Researcher: The target is an RCK C-terminal domain-containing protein, or possibly one domain of it: MRVPAPADGLGWSRLLTWLGCAGRPKGAHGLVEVATPGGPAVAAPGDWIVLSAGGDYHVAVVPQPSGRAS

The starting design is an antibody Fv: VH: QVQLKESGPGLVAPSQSLSITCTVSGFSLSDDSINWVRQPPEKGLEWLGMIEEDGDTLYNSALKSRLSITKDNSKSQVFLKMNSLQTDDTARYYCAMLSSEDYGSYWGQGTLVTVSA VL: NIMMTQSPSSLAVSAGEKVTMSCKSSQSVFFEEMNVSFLAWYQQKPGQSPKLLIYWASTRLSGVPDRFTGSGSGTDFTLTINSVQTEDLAVYYCHQDLETVTFGGGTKLEIK

Modelled complex:
């Protein structure tokens, strides 16, 4: 599931419901902290959070040019 | 470049059905949601509904009985169908990405639909 | 459904003047999980599609001039333009997307 834009209220409700206890919003920048096997990882708008077949979450950070907010 | 373009019938008789196609480019419909919004002449914006990346839909409750939103990901097309048109359904119809930071807030230019006898 | 009420419906001011417009929601648009309100402001210039200016009630989108200031919480929100420019001629809509999507009726800003 892709982390939605900060402005996307329906998207955020859907993401946090999907993550359940594994996800925690982090600060006022539209970040989410995700529990992973390697410890907590931070995902930003546009990053992907992947649920593996084993039930573990992983964060796939999308490379971005300079100018990305937060 | 993210682009959205609406294509519709222009003129529709009362009691007929409206079908509008939104053709998108620069992104995949499997990754992002598409919203439909209309604007009657000289009036405000009215949200009609949306289709999510997984195909789930959500509708304006006042219009839900008359609306159907579908899509074809392989053709990059989203479809709006509205039944039982009346003259107060005359509006400019937009498709839009309201909430994608990766692509910004993107709207088509809209297509005018006139409901007249 | 969450109803959005904007006032005034229209106003006219001279360039350089300060403008304030109101948006009120019938229910709170505050999202406790993120500690933000899902309240946005859109600008629609004549003949153009709407453009997002402000989200989370007070956060300007990148590239939006700092003369645009959003404020408020809960159910009562304000858009302020501190020194109106001629290019600010538009209709301004507030918008919530906490539950479905609802636009306000709009405030038309004219420049004398």
């Amino acid at each position: 599931m892709r982390v939605p834009a900060p402005a996307d209220g329906l998207g955020w409700s859907r993401l946090l419901t999907w993550l359940g206890c594994a996800g925690r919003p982090k600060g006022a920048h539209g970040l989410v902290e995700v529990a992973t096997p390697g410890g907590p990882a931070v995902a930003a708008p546009g990053d992907w959070i992947v649920l593996s077949a084993g039930g573990d979450y992983h964060v796939a950070v999308v490379p971005q040019p300079s100018g990305r907010a937060s | 470049q993210v682009q959205l373009k609406e294509s519709g019938p222009g003129l529709v008789a009362p009691s007929q059905s409206l079908s509008i196609t939104c053709t998108v480019s620069g992104f995949s419909l499997s990754d992002d949601s598409i919203n439909w919004v209309r604007q009657p002449p000289e009036k405000g914006l009215e949200w009609l509904g949306m289709i999510e990346e997984d195909g789930d839909t959500l509708y304006n409750s006042a219009l839900k009985s008359r609306l159907s939103i579908t899509k074809d990901n392989s053709k990059s097309q989203v479809f709006l169908k509205m039944n039982s048109l009346q003259t107060d359904d005359t509006a400019r119809y937009y498709c839009a990405m309201l909430s994608s930071e990766d692509y910004g807030s993107y709207w088509g230019q809209g297509t005018l639909v006139t409901v007249s006898a | 459904n969450i109803m959005m009420t904007q006032s005034p419906s229209s106003l006219a001011v001279s360039a350089g003047e300060k403008v304030t417009m109101s948006c009120k929601s019938s229910q709170s648009v505050f999202f406790e999980e993120m500690n933000v309100s899902f309240l946005a402001w859109y600008q629609q210039k004549p003949g153009q599609s709407p453009k997002l200016l402000i989200y989370w009630a007070s956060t300007r989108l990148s590239g939006v001039p700092d003369r645009f200031t959003g404020s408020g919480s809960g159910t009562d929100f304000t858009l302020t333009i501190n020194s109106v420019q001629t290019e600010d001629l538009a209709v301004y809509y507030c918008h919530q997307d906490l539950e479905t999507v609802t636009f306000g009726g709009g405030t038309k800003l004219e420049i004398k």

How does it sit on the target?

Modeller: Acidic heavy-chain residues form salt bridges with target Arg2 and Arg14, while light-chain aromatics gather around the target's Pro6 to Leu16 stretch. Numbering is sequential along each chain. All structures and outcomes here are computed predictions, not assay measurements.

Researcher: Light Phe38 touches target Ala7, Asp8, Gly9 and Trp12. Is the F38I variant predicted to be worse at binding?

Modeller: Yes, it is worse. Of those four, isoleucine reaches only Gly9, suggesting that the broad ring covers this surface better. Phe38 stays.

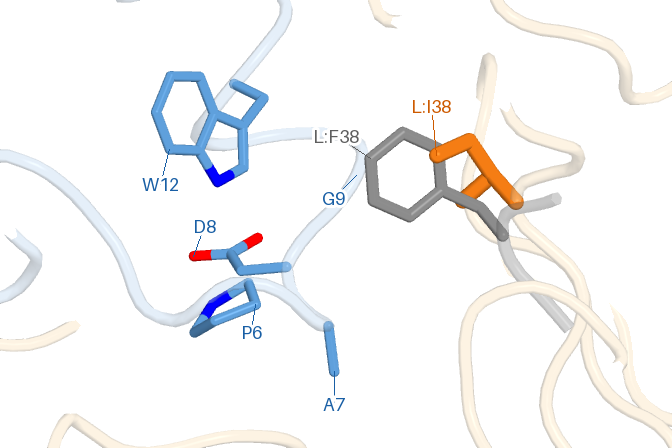
Light F38I near target Gly9 and Trp12, with the old side chain gray, the new one orange and target residues blue. Each close-up shows one of several predicted models, with close polar atoms joined by dashes; some don't hold up in repeat predictions, and the text doesn't count them.

Researcher: Light Asp97 lies near the like-charged target Asp8, hydrogen-bonds to the Gly9 backbone and pairs backbones with Leu10. Would you expect D97P to loosen the hold?

Modeller: Yes, the predicted hold loosens, so Asp97 stays. Proline makes backbone hydrogen bonds with target Gly9 and Leu10, but losing the side-chain bond may outweigh removing the charge.

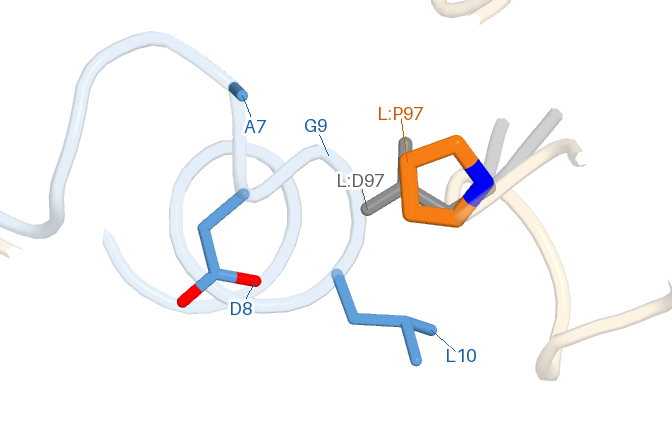
Light D97P beside target Asp8, Gly9 and Leu10.

Researcher: Heavy Leu98 has no lasting contact with the target. Is L98H harmful or helpful to the modelled complex?

Modeller: Helpful, and this variant becomes the working design. Histidine rests against target Ala7 and Asp8, which light Phe38 lets go of, along with Trp12. A polar ring plausibly suits this acidic spot better than leucine.

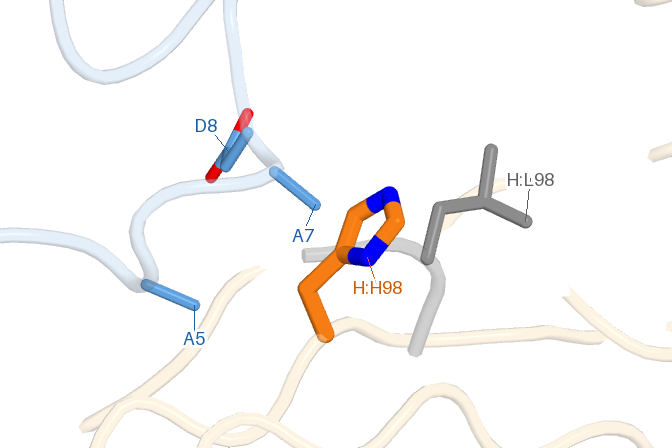
Heavy L98H near target Ala7 and Asp8, with the old binder overlaid on the new pose.

Researcher: Heavy Ser30 only grazes target Trp48. Say whether S30T hurts or helps predicted binding.

Modeller: Neither, so serine stays. Threonine is just as peripheral. Salt bridges from heavy Asp32 to target Arg2 and heavy Glu53 to target Arg14 disappear, at no evident cost.

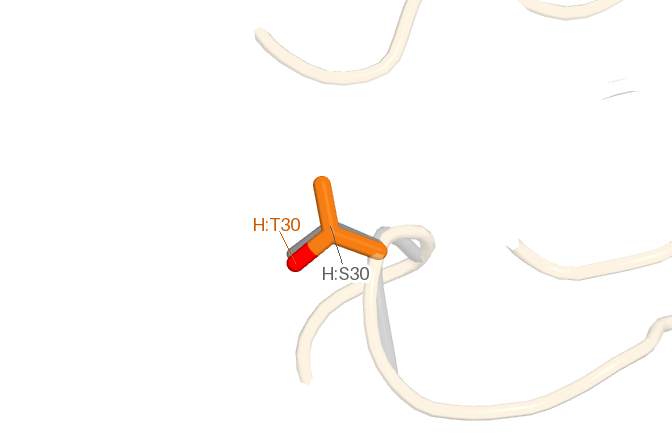
Heavy S30T, with the old binder overlaid on the new pose and no target residue close enough to draw.

Researcher: Light Asp97 now lies against target Gly9 as well as bonding to its backbone. Does D97S weaken or strengthen computed binding?

Modeller: It weakens it, and the swap is dropped. Serine still touches target Gly9 and pairs backbones with Leu10, but loses the bond to Gly9, perhaps because it is too short.

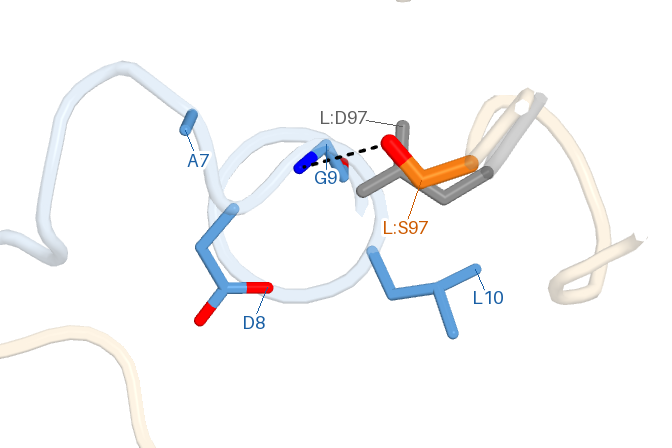
Light D97S beside target Gly9 and Leu10.

Researcher: Light D97M replaces that same Gly9-bonded aspartate. Is this variant predicted to bind worse?

Modeller: No, it is equivalent, and Asp97 remains. Methionine also loses the bond to target Gly9, but settles against Asp8 and Leu10. That packing may compensate.

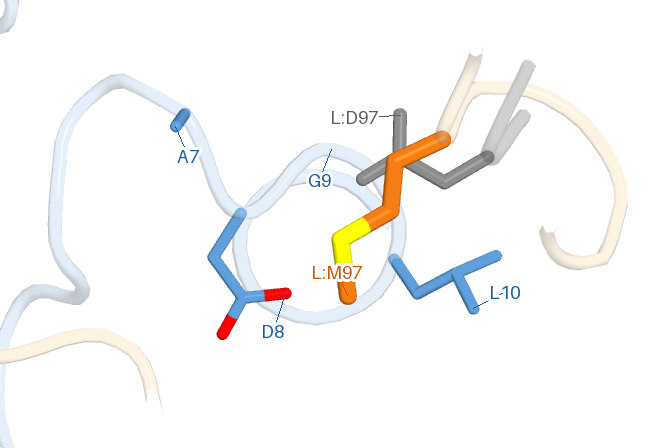
Light D97M beside target Asp8 and Leu10.

Researcher: Heavy Asp54 forms a salt bridge with target Arg14. Heavy Ser100 hydrogen-bonds to target Arg2 and touches Pro4, and heavy Tyr103 lies against target Pro6 and Pro45. Would you expect D54V, S100G and Y103W together to loosen the hold?

Modeller: Yes, it loosens in the prediction, and none is kept. Valine meets target Trp48, glycine merely brushes Pro45 and Gly46, and tryptophan retains both prolines. Heavy Asp31 and Glu53 also lose salt bridges. Reduced pairing with the target's arginines may be responsible, but no single swap can be blamed.

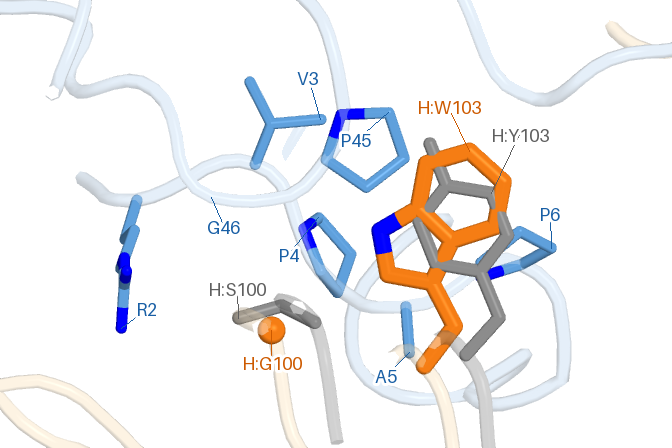
Heavy S100G and Y103W near target Arg2, Pro4, Pro6 and Pro45.

Researcher: Light Asp97 still bonds to target Gly9, close to Asp8. Is D97N harmful or helpful to the predicted complex?

Modeller: Helpful, so it joins the working design. Asparagine keeps the bonds to target Gly9 and Leu10 and adds one to the Ala7 backbone. The amide probably relieves repulsion from Asp8 while preserving side-chain hydrogen bonding, which proline, serine and methionine give up.

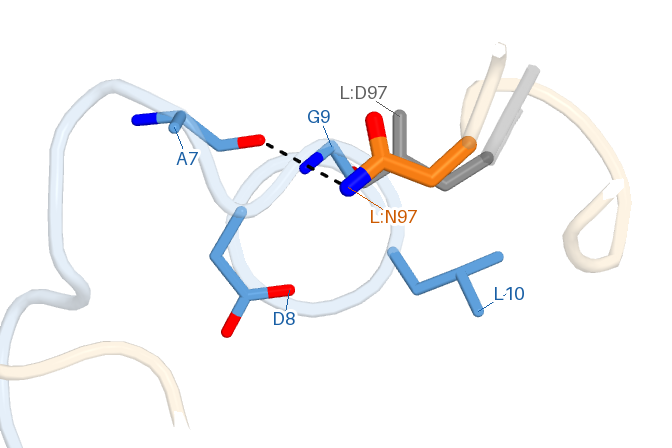
Light D97N beside target Ala7, Asp8, Gly9 and Leu10.

Researcher: Heavy Glu101 scarcely reaches target Arg2. Does E101Q hurt or help modelled binding?

Modeller: Neither, and glutamate stays. Glutamine skims target Arg2, Gln64 and Pro65, while heavy Ser100 loses its bond to that arginine. The charge here seems to matter little.

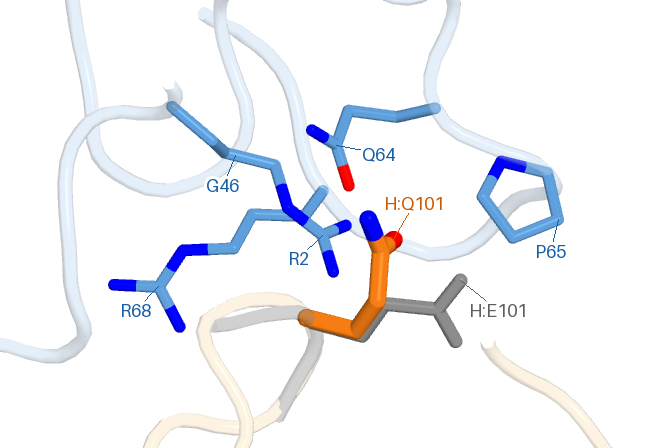
Heavy E101Q near target Arg2, Gln64 and Pro65.

Researcher: Heavy E101D shortens that same glutamate at the edge of target Arg2. Does it weaken or strengthen predicted binding?

Modeller: Neither; it's steady, so Glu101 remains. Aspartate forms a salt bridge with target Arg2, while heavy Ser100 trades that arginine for the target's Val3 and Ala5 backbone. The gains and losses may cancel.

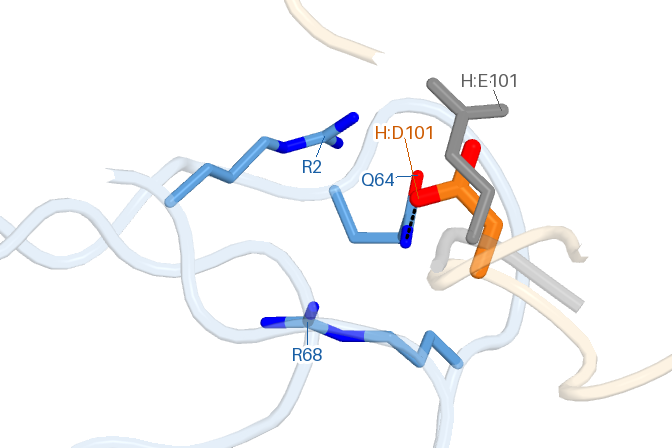
Heavy E101D near target Arg2, Gln64 and Arg68.

Researcher: Heavy Glu52 lies against target Arg14 in a salt bridge, and heavy Ser99 grazes target Ala5. Heavy Ser100 bonds to target Arg2 and touches Pro45. Is the variant with E52W, S99Y and S100A predicted to bind worse?

Modeller: No, it is better, and all three enter the working design. Tryptophan covers target Leu10, Gly11 and Arg14, alanine fits against Pro4 and Pro45, and tyrosine only brushes Arg2 and Ala5. Added packing plausibly outweighs the lost polar bonds, though the swaps' contributions cannot be separated.

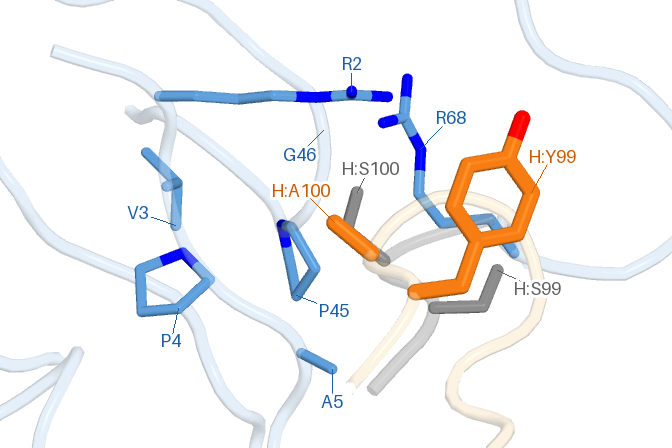
Heavy S99Y and S100A near target Arg2, Pro4, Ala5 and Pro45.

Researcher: Heavy His98 rests on target Ala7 and Asp8. Would you expect H98Y to loosen the hold?

Modeller: No, the predicted hold is unchanged, and histidine stays. Tyrosine touches the same pair, suggesting that either polar ring can fill this space.

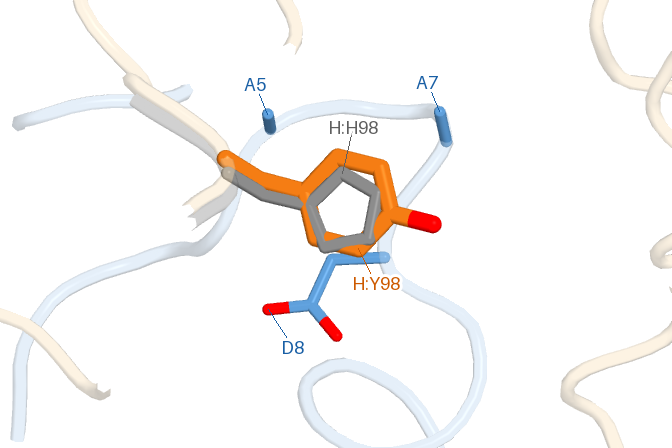
Heavy H98Y beside target Ala7 and Asp8.

Researcher: Heavy H98L restores leucine in place of that histidine on target Ala7 and Asp8. Is it harmful or helpful to the modelled complex?

Modeller: Harmful, so His98 is kept. Leucine again finds no stable contact. Heavy Tyr99 takes up target Ala7 and Asp8, but heavy Ala100 loses target Pro4 and Pro45. A ring at heavy position 98 may therefore also help seat the loop.

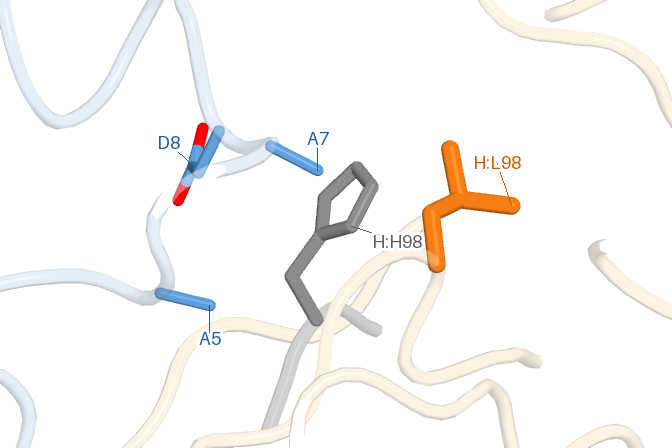
Heavy H98L beside target Ala5, Ala7 and Asp8.

Researcher: Heavy Tyr103 lies against target Pro6 and Pro45. Does Y103G weaken or strengthen computed binding?

Modeller: It weakens it, and tyrosine stays. Glycine makes no lasting contact, and heavy Ala100 also comes off target Pro45. Aromatic faces pack well against proline rings, so that missing surface is the likely cause.

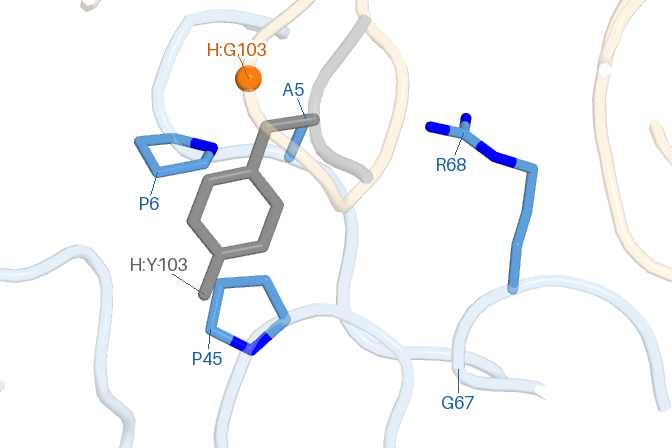
Heavy Y103G near target Pro6 and Pro45.

Researcher: In the working design, heavy Glu101 now forms salt bridges with target Arg2 and Arg68. Say whether E101R hurts or helps predicted binding.

Modeller: Neither, so Glu101 stays. Arginine gives up both bridges and leans on target Pro65. The contacts don't readily explain why reversing the charge is tolerated.

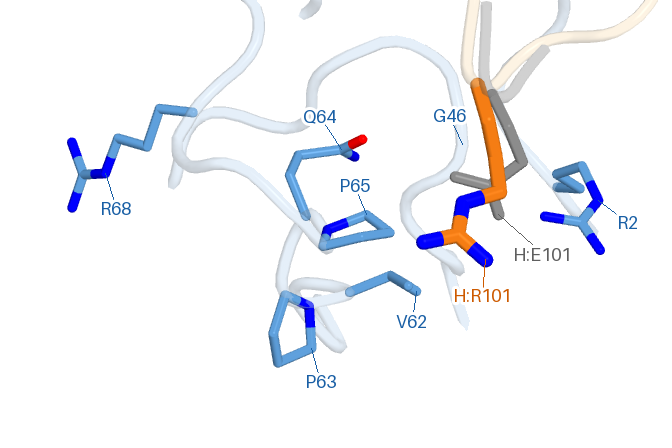
Heavy E101R near target Arg2, Pro65 and Arg68.

Researcher: Which design comes out best overall?

Modeller: The one carrying heavy E52W, L98H, S99Y and S100A with light D97N. It is predicted to bind far better than the start, and its interface is modelled with confidence: VH: QVQLKESGPGLVAPSQSLSITCTVSGFSLSDDSINWVRQPPEKGLEWLGMIWEDGDTLYNSALKSRLSITKDNSKSQVFLKMNSLQTDDTARYYCAMHYAEDYGSYWGQGTLVTVSA VL: NIMMTQSPSSLAVSAGEKVTMSCKSSQSVFFEEMNVSFLAWYQQKPGQSPKLLIYWASTRLSGVPDRFTGSGSGTDFTLTINSVQTEDLAVYYCHQNLETVTFGGGTKLEIK

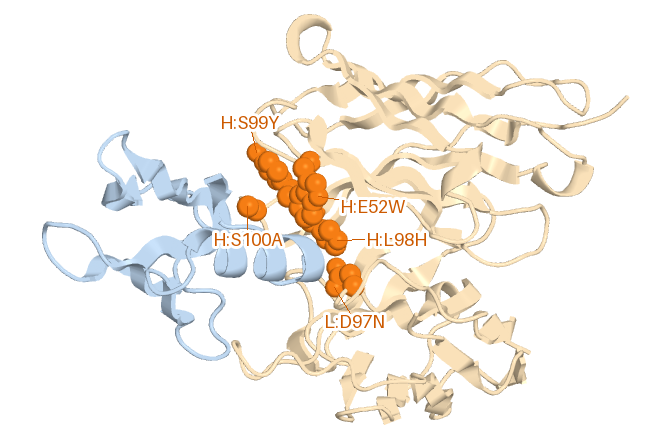
The whole final complex, with the target pale blue, the binder pale orange and side chains that differ from the start as orange spheres.

Researcher: What does this target want from a binder?

Modeller: The predictions favor rings along the target's Pro6 to Trp12 stretch: phenylalanine at light 38, histidine or tyrosine at heavy 98, and tyrosine at heavy 103, which also reaches target Pro45. At light 97, they favor a neutral amide that bonds to the target backbone without repelling Asp8.

Heavy Trp52, Tyr99 and Ala100 are favored as a set, with heavy Glu53 and Asp54 still paired with target Arg14. Heavy 30 and 101 tolerate the swaps tried, so a modelled salt bridge need not mean an advantage.

The predictions argue against isoleucine at light 38, leucine at heavy 98, glycine at heavy 103, and heavy D54V, S100G and Y103W in combination. They also disfavor proline or serine at light 97, which surrender the side-chain hydrogen bond without adding packing of their own.